The target is a NIPSNAP protein from Bacillales.

Target sequence: MIHELREYYVAPGKVAALHNQLEKLAMPLFKKHEIKVIGFWNTMIGENSNLIYICEFKDLSHYEKAWKSFINDPEWINGKTEYEKEGPLTVRIVSSVITPTSYSPLQ

Starting minibinder sequence: SEKTPEEVAEQLIELYEEQPSEEARELAQVGIEIAARQDTPKSRKAVADARRRKRKTDAEEARKRAQ

Here is the predicted structure of the unmutated complex.
């Protein structure tokens, strides 16, 4: 398996809207497009990242195919436009594609 | 079965060109970095091409925001 750490930097005043978008729009579509989420976390202490989550994929081919189908889904495109009609919810998204070490409990 | 890093980079830059968004831009950057780690003649060519295409799409999106 491979994993992806995603770090969201939230736009001023948009934290509640971002959580609503993730819960109501993104999570069902992640499931539809075979994007397995290991978890979502609020950043309690740390640099200015407000929220992180980790996804799991079989390999780079699954990674590319799943994100491509998700981004091209009209439900995502239209829903994102509606959630962001008063401005973007994030100012920055940082992605790291990572692999487990042999001693990681999660493989 | 499994795509090469170069093929992944190609698919992700194509996605950004076809569906410009912050999310697709990030994916294109990830694809470039995955391919760049290979450091072979094939991967260096794929990276150079993808970077050129990303810069072009970035400039087009910047012009749209300025209008």
């Amino acid at each position: 398996m491979i994993h992806e750490l995603r770090e969201y930097y939230v736009a001023p005043g948009k934290v509640a809207a971002l959580h609503n978008q993730l819960e109501k729009l993104a999570m069902p579509l992640f499931k539809k497009h075979e994007i397995k989420v290991i978890g979502f976390w609020n950043t309690m202490i740390g640099e200015n990242s407000n929220l992180i989550y980790i996804c799991e994929f079989k390999d780079l081919s699954h990674y590319e195919k799943a994100w491509k189908s998700f981004i091209n889904d009209p439900e995502w495109i239209n829903g994102k436009t509606e959630y962001e009609k008063e401005g973007p919810l994030t100012v920055r998204i940082v992605s790291s594609v990572i692999t487990p070490t042999s001693y990681s409990p999660l493989q | 079965s499994e795509k090469t890093p170069e093929e992944v980079a190609e698919q992700l830059i194509e996605l950004y060109e076809e569906q410009p968004s912050e999310e697709a831009r990030e994916l294109a950057q990830v694809g470039i970095e995955i391919a760049a780690r290979q450091d072979t003649p094939k991967s260096r060519k794929a990276v150079a091409d993808a970077r050129r295409r990303k810069r072009k799409t970035d400039a087009e999106e910047a012009r749209k925001r300025a209008q």

All structures and effects on binding described here were computed with a predictive model, and none was measured.

The first mutant changed the binder's leucine 27 to isoleucine and valine 30 to histidine, both in its second helix. Leu27 had rested against the target's Tyr63, Trp67 and Ile71, and Val30 against Tyr63. Predicted binding was weaker, so the starting design was retained. The binder could not be placed reliably, perhaps because a reshaped side chain and a polar ring together suited this hydrophobic patch poorly.

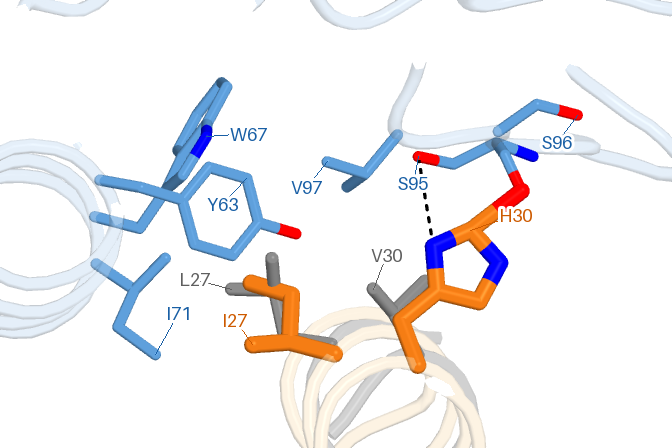
Leucine 27 to isoleucine and valine 30 to histidine, with old side chains gray, new ones orange, and target residues including Tyr63, Trp67 and Ile71 blue. These views use one predicted model apiece and draw its polar contacts as dashes; the discussion ignores those that don't recur across predictions.

Next came glutamate 2 to glycine, in the N-terminal loop, and alanine 24 to glutamate, in the second helix. The old glutamate had sat near the target's Asp59, while the alanine grazed Ile71. The modelled interface improved, and this became the best design so far. Both new residues only brushed the target. Relief of charge repulsion was one possible reason, but neither change could be credited alone.

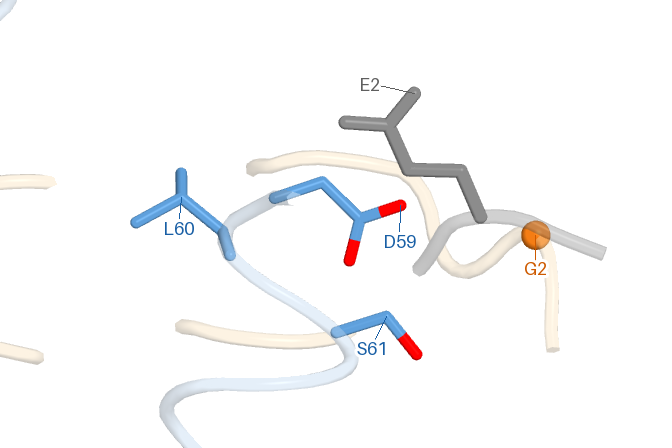
Glutamate 2 to glycine, beside the target's Asp59, Leu60 and Ser61.

Glutamine 11 to serine altered a first-helix residue that had leaned on the target's Glu64. Predicted affinity was higher, and the change was kept. The serine hydrogen-bonded to the target's Glu64 and Lys68, suggesting that its short reach put the hydroxyl at a good distance from both.

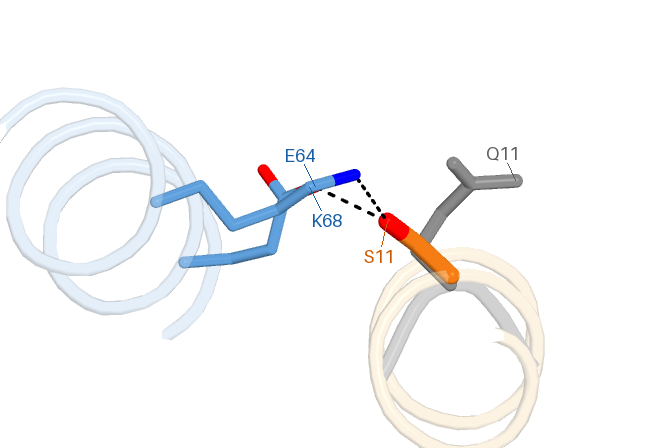
Glutamine 11 to serine, with the target's Glu64 and Lys68.

Glycine 2 to glutamate was paired with glutamine 29 to arginine, in the second helix. The glycine had skimmed the target's Ser61, and the glutamine had no consistent partner. Predicted binding was essentially unchanged, so neither was adopted. The arginine hydrogen-bonded to the backbone of the target's Ser95, but the binder's Glu26 lost a salt bridge to the target's Arg6, possibly an even trade. The restored glutamate again lay near the target's Asp59.

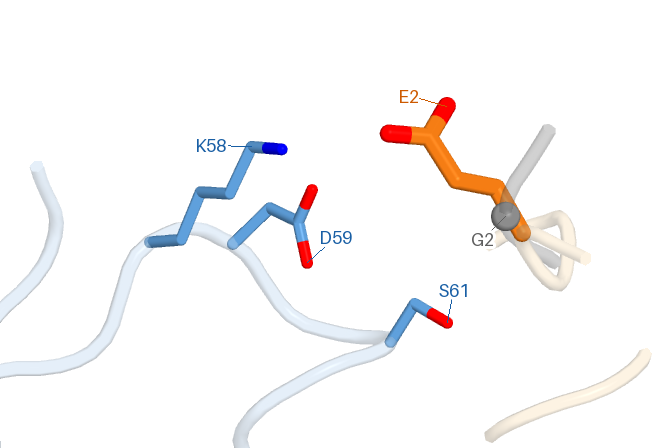
Glycine 2 to glutamate, near the target's Lys58, Asp59 and Ser61.

Another mutant combined lysine 3 to asparagine with leucine 27 to tryptophan. The loop lysine had made a backbone hydrogen bond to the target's Ser61 and a salt bridge to Glu64, while the leucine occupied the hydrophobic patch. It was predicted to bind far worse, with no dependable docking. The tryptophan may have been too bulky, although the missing salt bridge could also have mattered.

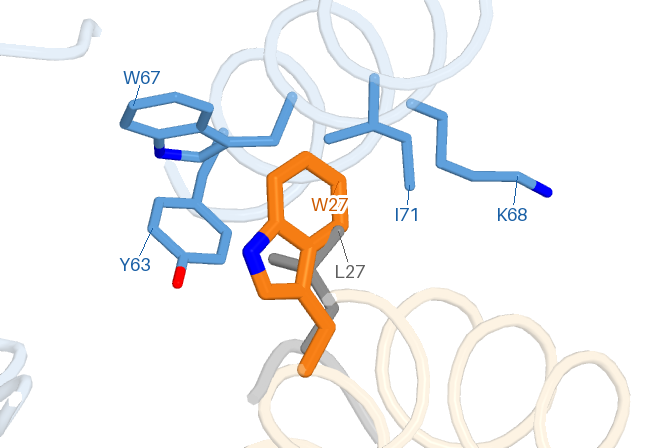
Leucine 27 to tryptophan, overlaid on the earlier design's pose, with the target's Tyr63, Trp67, Lys68 and Ile71.

Lysine 3 to histidine and leucine 27 to aspartate involved the same positions and the same original contacts. Predicted affinity was far lower, and the binding mode was uncertain. Burying a carboxylate against aromatic rings is usually costly, but the simultaneous loop change prevented a firm assignment.

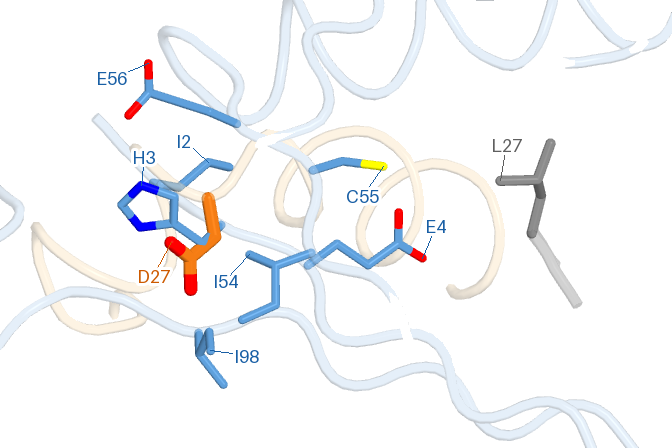
Leucine 27 to aspartate, overlaid on the earlier design's pose, with target residues including His3, Glu4, Ile54 and Glu56.

In the first helix, valine 8 to leucine accompanied serine 11 to arginine. The valine had touched the target's Leu60 and Glu64, and the serine had bridged Glu64 and Lys68. The modelled interface deteriorated sharply, leaving no trustworthy arrangement. Both replacements were longer, so they may have held the helix off the target.

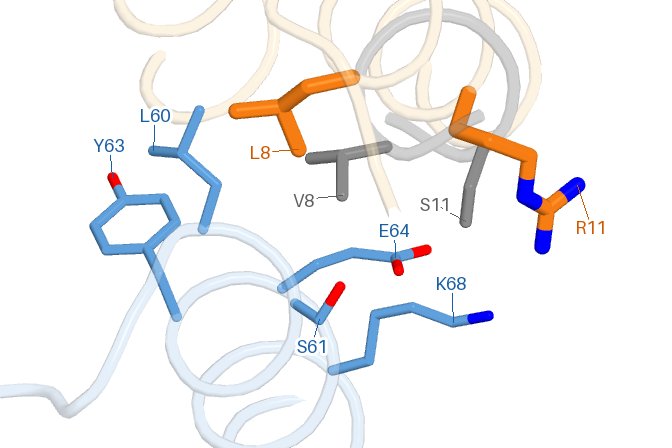
Valine 8 to leucine and serine 11 to arginine, facing target residues including Leu60, Glu64 and Lys68.

Glutamate 22 to leucine and glutamine 29 to arginine replaced second-helix residues that had lacked regular target contacts. This mutant was predicted to bind better and became the best design so far. The leucine settled against the target's Thr90, Val91 and Ile93, and the arginine again reached the Ser95 backbone. Since the arginine had brought no gain in its earlier pairing, the new hydrophobic packing seemed the likelier cause.

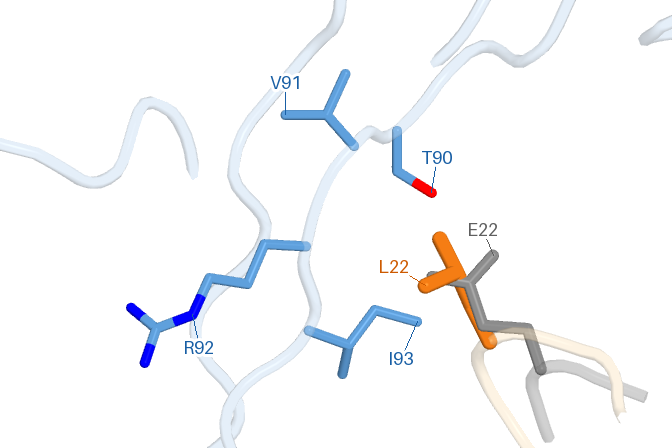
Glutamate 22 to leucine, alongside the target's Thr90, Val91, Arg92 and Ile93.

Glycine 2 to glutamate was then combined with glycine 31 to leucine. The binder's Gly2 by now made a backbone hydrogen bond to the target's Ser61, whereas Gly31, in the binder's second helix, had no persistent target contact. Predicted binding was much weaker. No convincing complex emerged, possibly because the leucine crowded the binder's own helices.

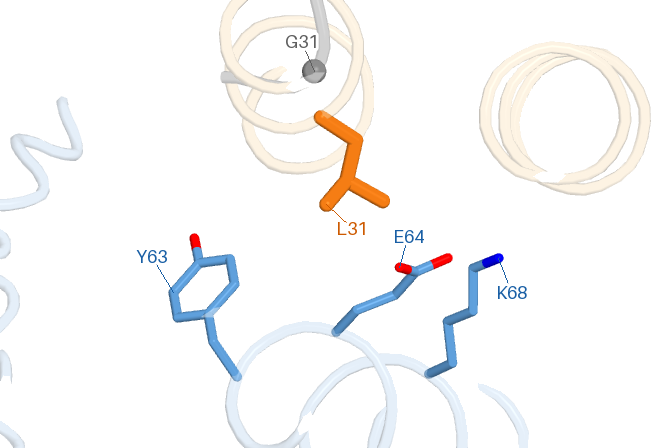
Glycine 31 to leucine, with the target's Tyr63, Glu64 and Lys68.

Glutamate 24 to phenylalanine replaced a side chain that only grazed the target's Ile71. Predicted affinity fell steeply. The binder had no well-defined placement, so contacts offered no explanation, though there may have been too little room for a rigid ring.

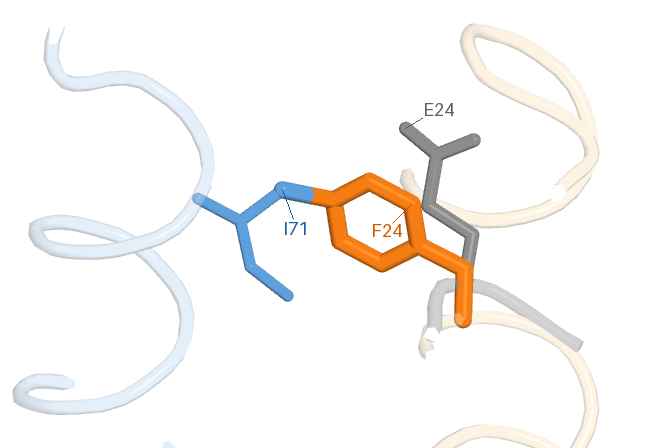
Glutamate 24 to phenylalanine, next to the target's Ile71.

Serine 11 to histidine came with leucine 15 to tyrosine, a turn further along the first helix. The serine had bonded to the target's Glu64 and Lys68, and the leucine had met Ile71. The mutant was predicted to bind far worse. Both rings still touched the target, but the serine's hydrogen bonds were gone and the binder's Leu27 lost contact with the target's Ile71, as though the added bulk had disturbed the fit.

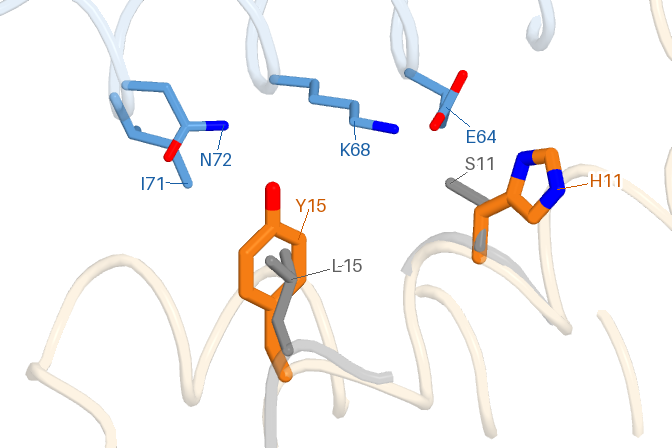
Serine 11 to histidine and leucine 15 to tyrosine, opposite the target's Glu64, Lys68, Ile71 and Asn72.

Leucine 12 to phenylalanine and leucine 22 to alanine altered both helices. The former leucine had lain against the target's Tyr63 and Glu64, the latter against Thr90, Val91 and Ile93. The modelled interface deteriorated severely, and the binder's position became unreliable. Crowding at one site, lost packing at the other, or both could have been responsible.

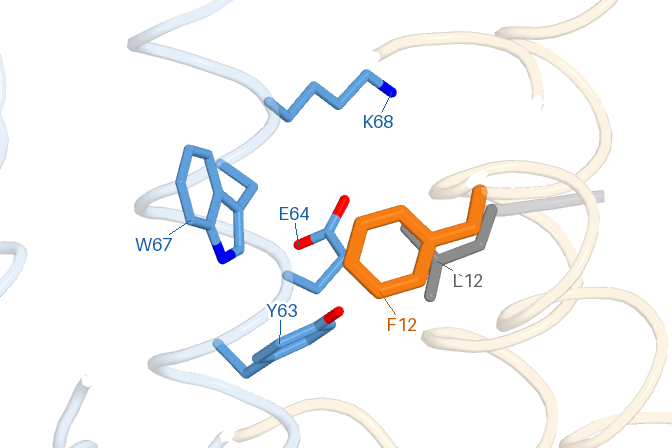
Leucine 12 to phenylalanine, with the target's Tyr63, Glu64, Trp67 and Lys68.

Glycine 2 to glutamate was also tried alone, where the backbone had bonded to the target's Ser61. Predicted affinity stayed about the same, and glycine was retained. The glutamate sat near the target's Asp59, so that repulsion apparently cost little, at least in this background.

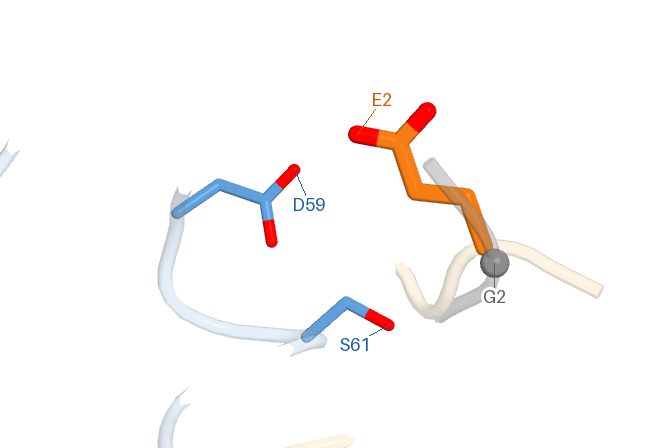
Glycine 2 to glutamate, beside the target's Asp59 and Ser61.

Glycine 31 to alanine added just a methyl group at a position with no lasting target contact. Predicted binding was far weaker, with no credible docking. Alanine normally favors helices, so this result and the earlier leucine suggested a tight spot within the binder, something the interface contacts could not establish.

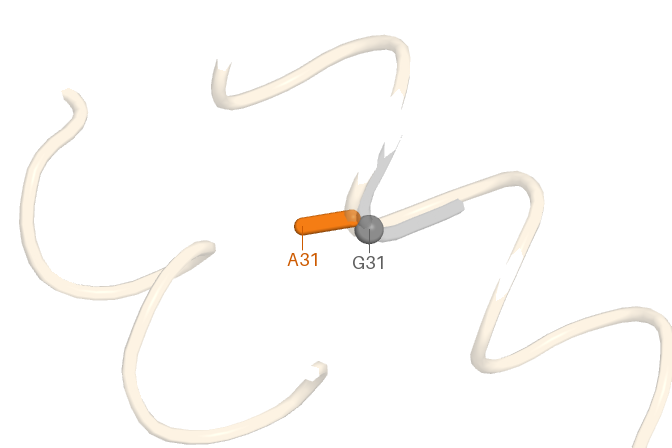
Glycine 31 to alanine, with no target residue close enough to show.

Glutamate 23 to arginine reversed the charge of a second-helix residue that had formed a salt bridge with the target's Lys80 and touched Ile93. The mutant was predicted to bind worse. The arginine hydrogen-bonded to the target's Tyr8 and lay along Trp67, Phe70 and Ile71, but also approached Arg6. The lost salt bridge and new repulsion probably outweighed those gains.

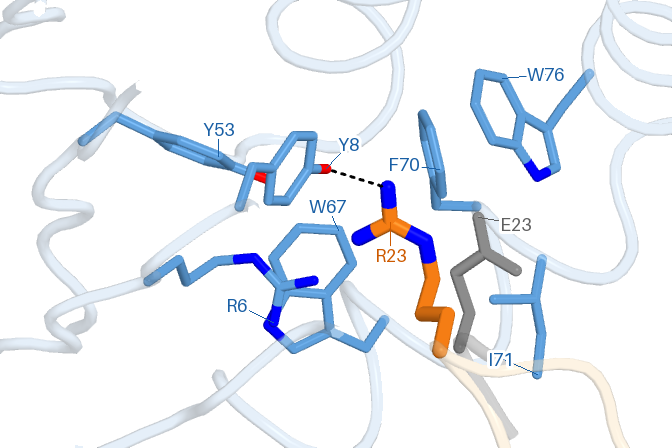
Glutamate 23 to arginine, among target residues including Arg6, Tyr8, Trp67, Phe70 and Ile71.

Glutamate 24 to alanine restored the starting residue where the glutamate had brushed the target's Ile71. The modelled interface improved, and the change was carried forward. The alanine had no regular target partner, but the binder's Leu15 gained packing against the target's Lys68. A small side chain may have let the helices settle better, which also made the glutamate an unlikely source of the earlier paired gain.

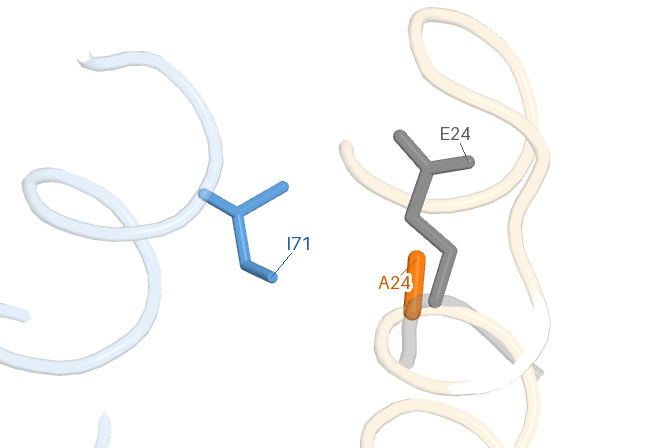
Glutamate 24 to alanine, near the target's Ile71.

Leucine 12 to valine shortened a side chain that had rested on the target's Glu64. Predicted affinity was lower, so leucine stayed. The valine scarcely reached that glutamate, and the binder's Val8 and Ser11 also lost their packing against it. Together with the phenylalanine mutant, this suggested that leucine's size and shape helped seat the first helix.

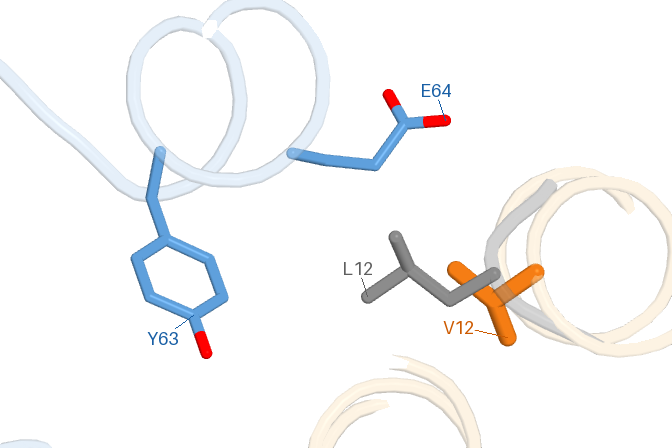
Leucine 12 to valine, with the target's Tyr63 and Glu64.

The best design overall carried glutamate 2 to glycine, glutamine 11 to serine, glutamate 22 to leucine and glutamine 29 to arginine. It was predicted to bind far better than the start, with a confidently modelled interface.

Final sequence: SGKTPEEVAESLIELYEEQPSLEARELARVGIEIAARQDTPKSRKAVADARRRKRKTDAEEARKRAQ

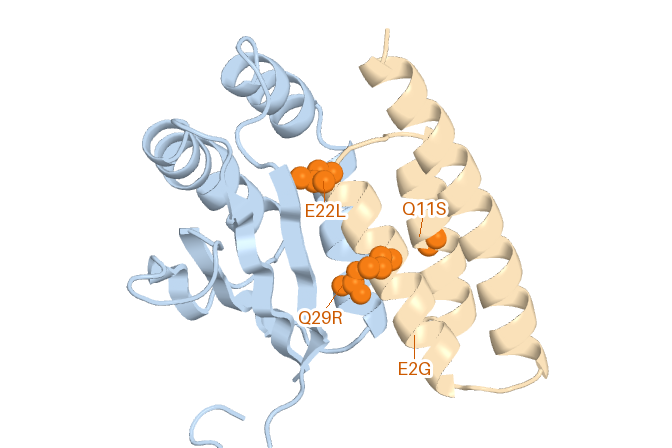
The whole final complex, with the target pale blue, the binder pale orange and side chains that differ from the start as orange spheres.

The predictions favored a binder that covered two hydrophobic areas with leucines: Leu27 on the target's Tyr63, Trp67 and Ile71, and Leu22 on the target's stretch from Thr90 to Ile93. Moderately sized aliphatic residues at binder positions 8, 12, 15, 30 and 34 completed the packing along the target's helix. The favored polar contacts were a short Ser11 bonding to the target's Glu64 and Lys68, Lys3 pairing with the target's Glu64, and Glu23 pairing with the target's Lys80. The binder's Glu26 and Arg29 bonded to the target's Ser95 backbone, although the arginine showed no clear benefit of its own.

Small residues were preferred even where they hardly met the target, with alanine at binder position 24 and glycine at 31, while position 2 accepted glycine or glutamate. The predictions disfavored arginine at 23 and valine at 12. Judging only from paired changes, they also argued against extra bulk on the first helix's contact face and against replacing Leu27.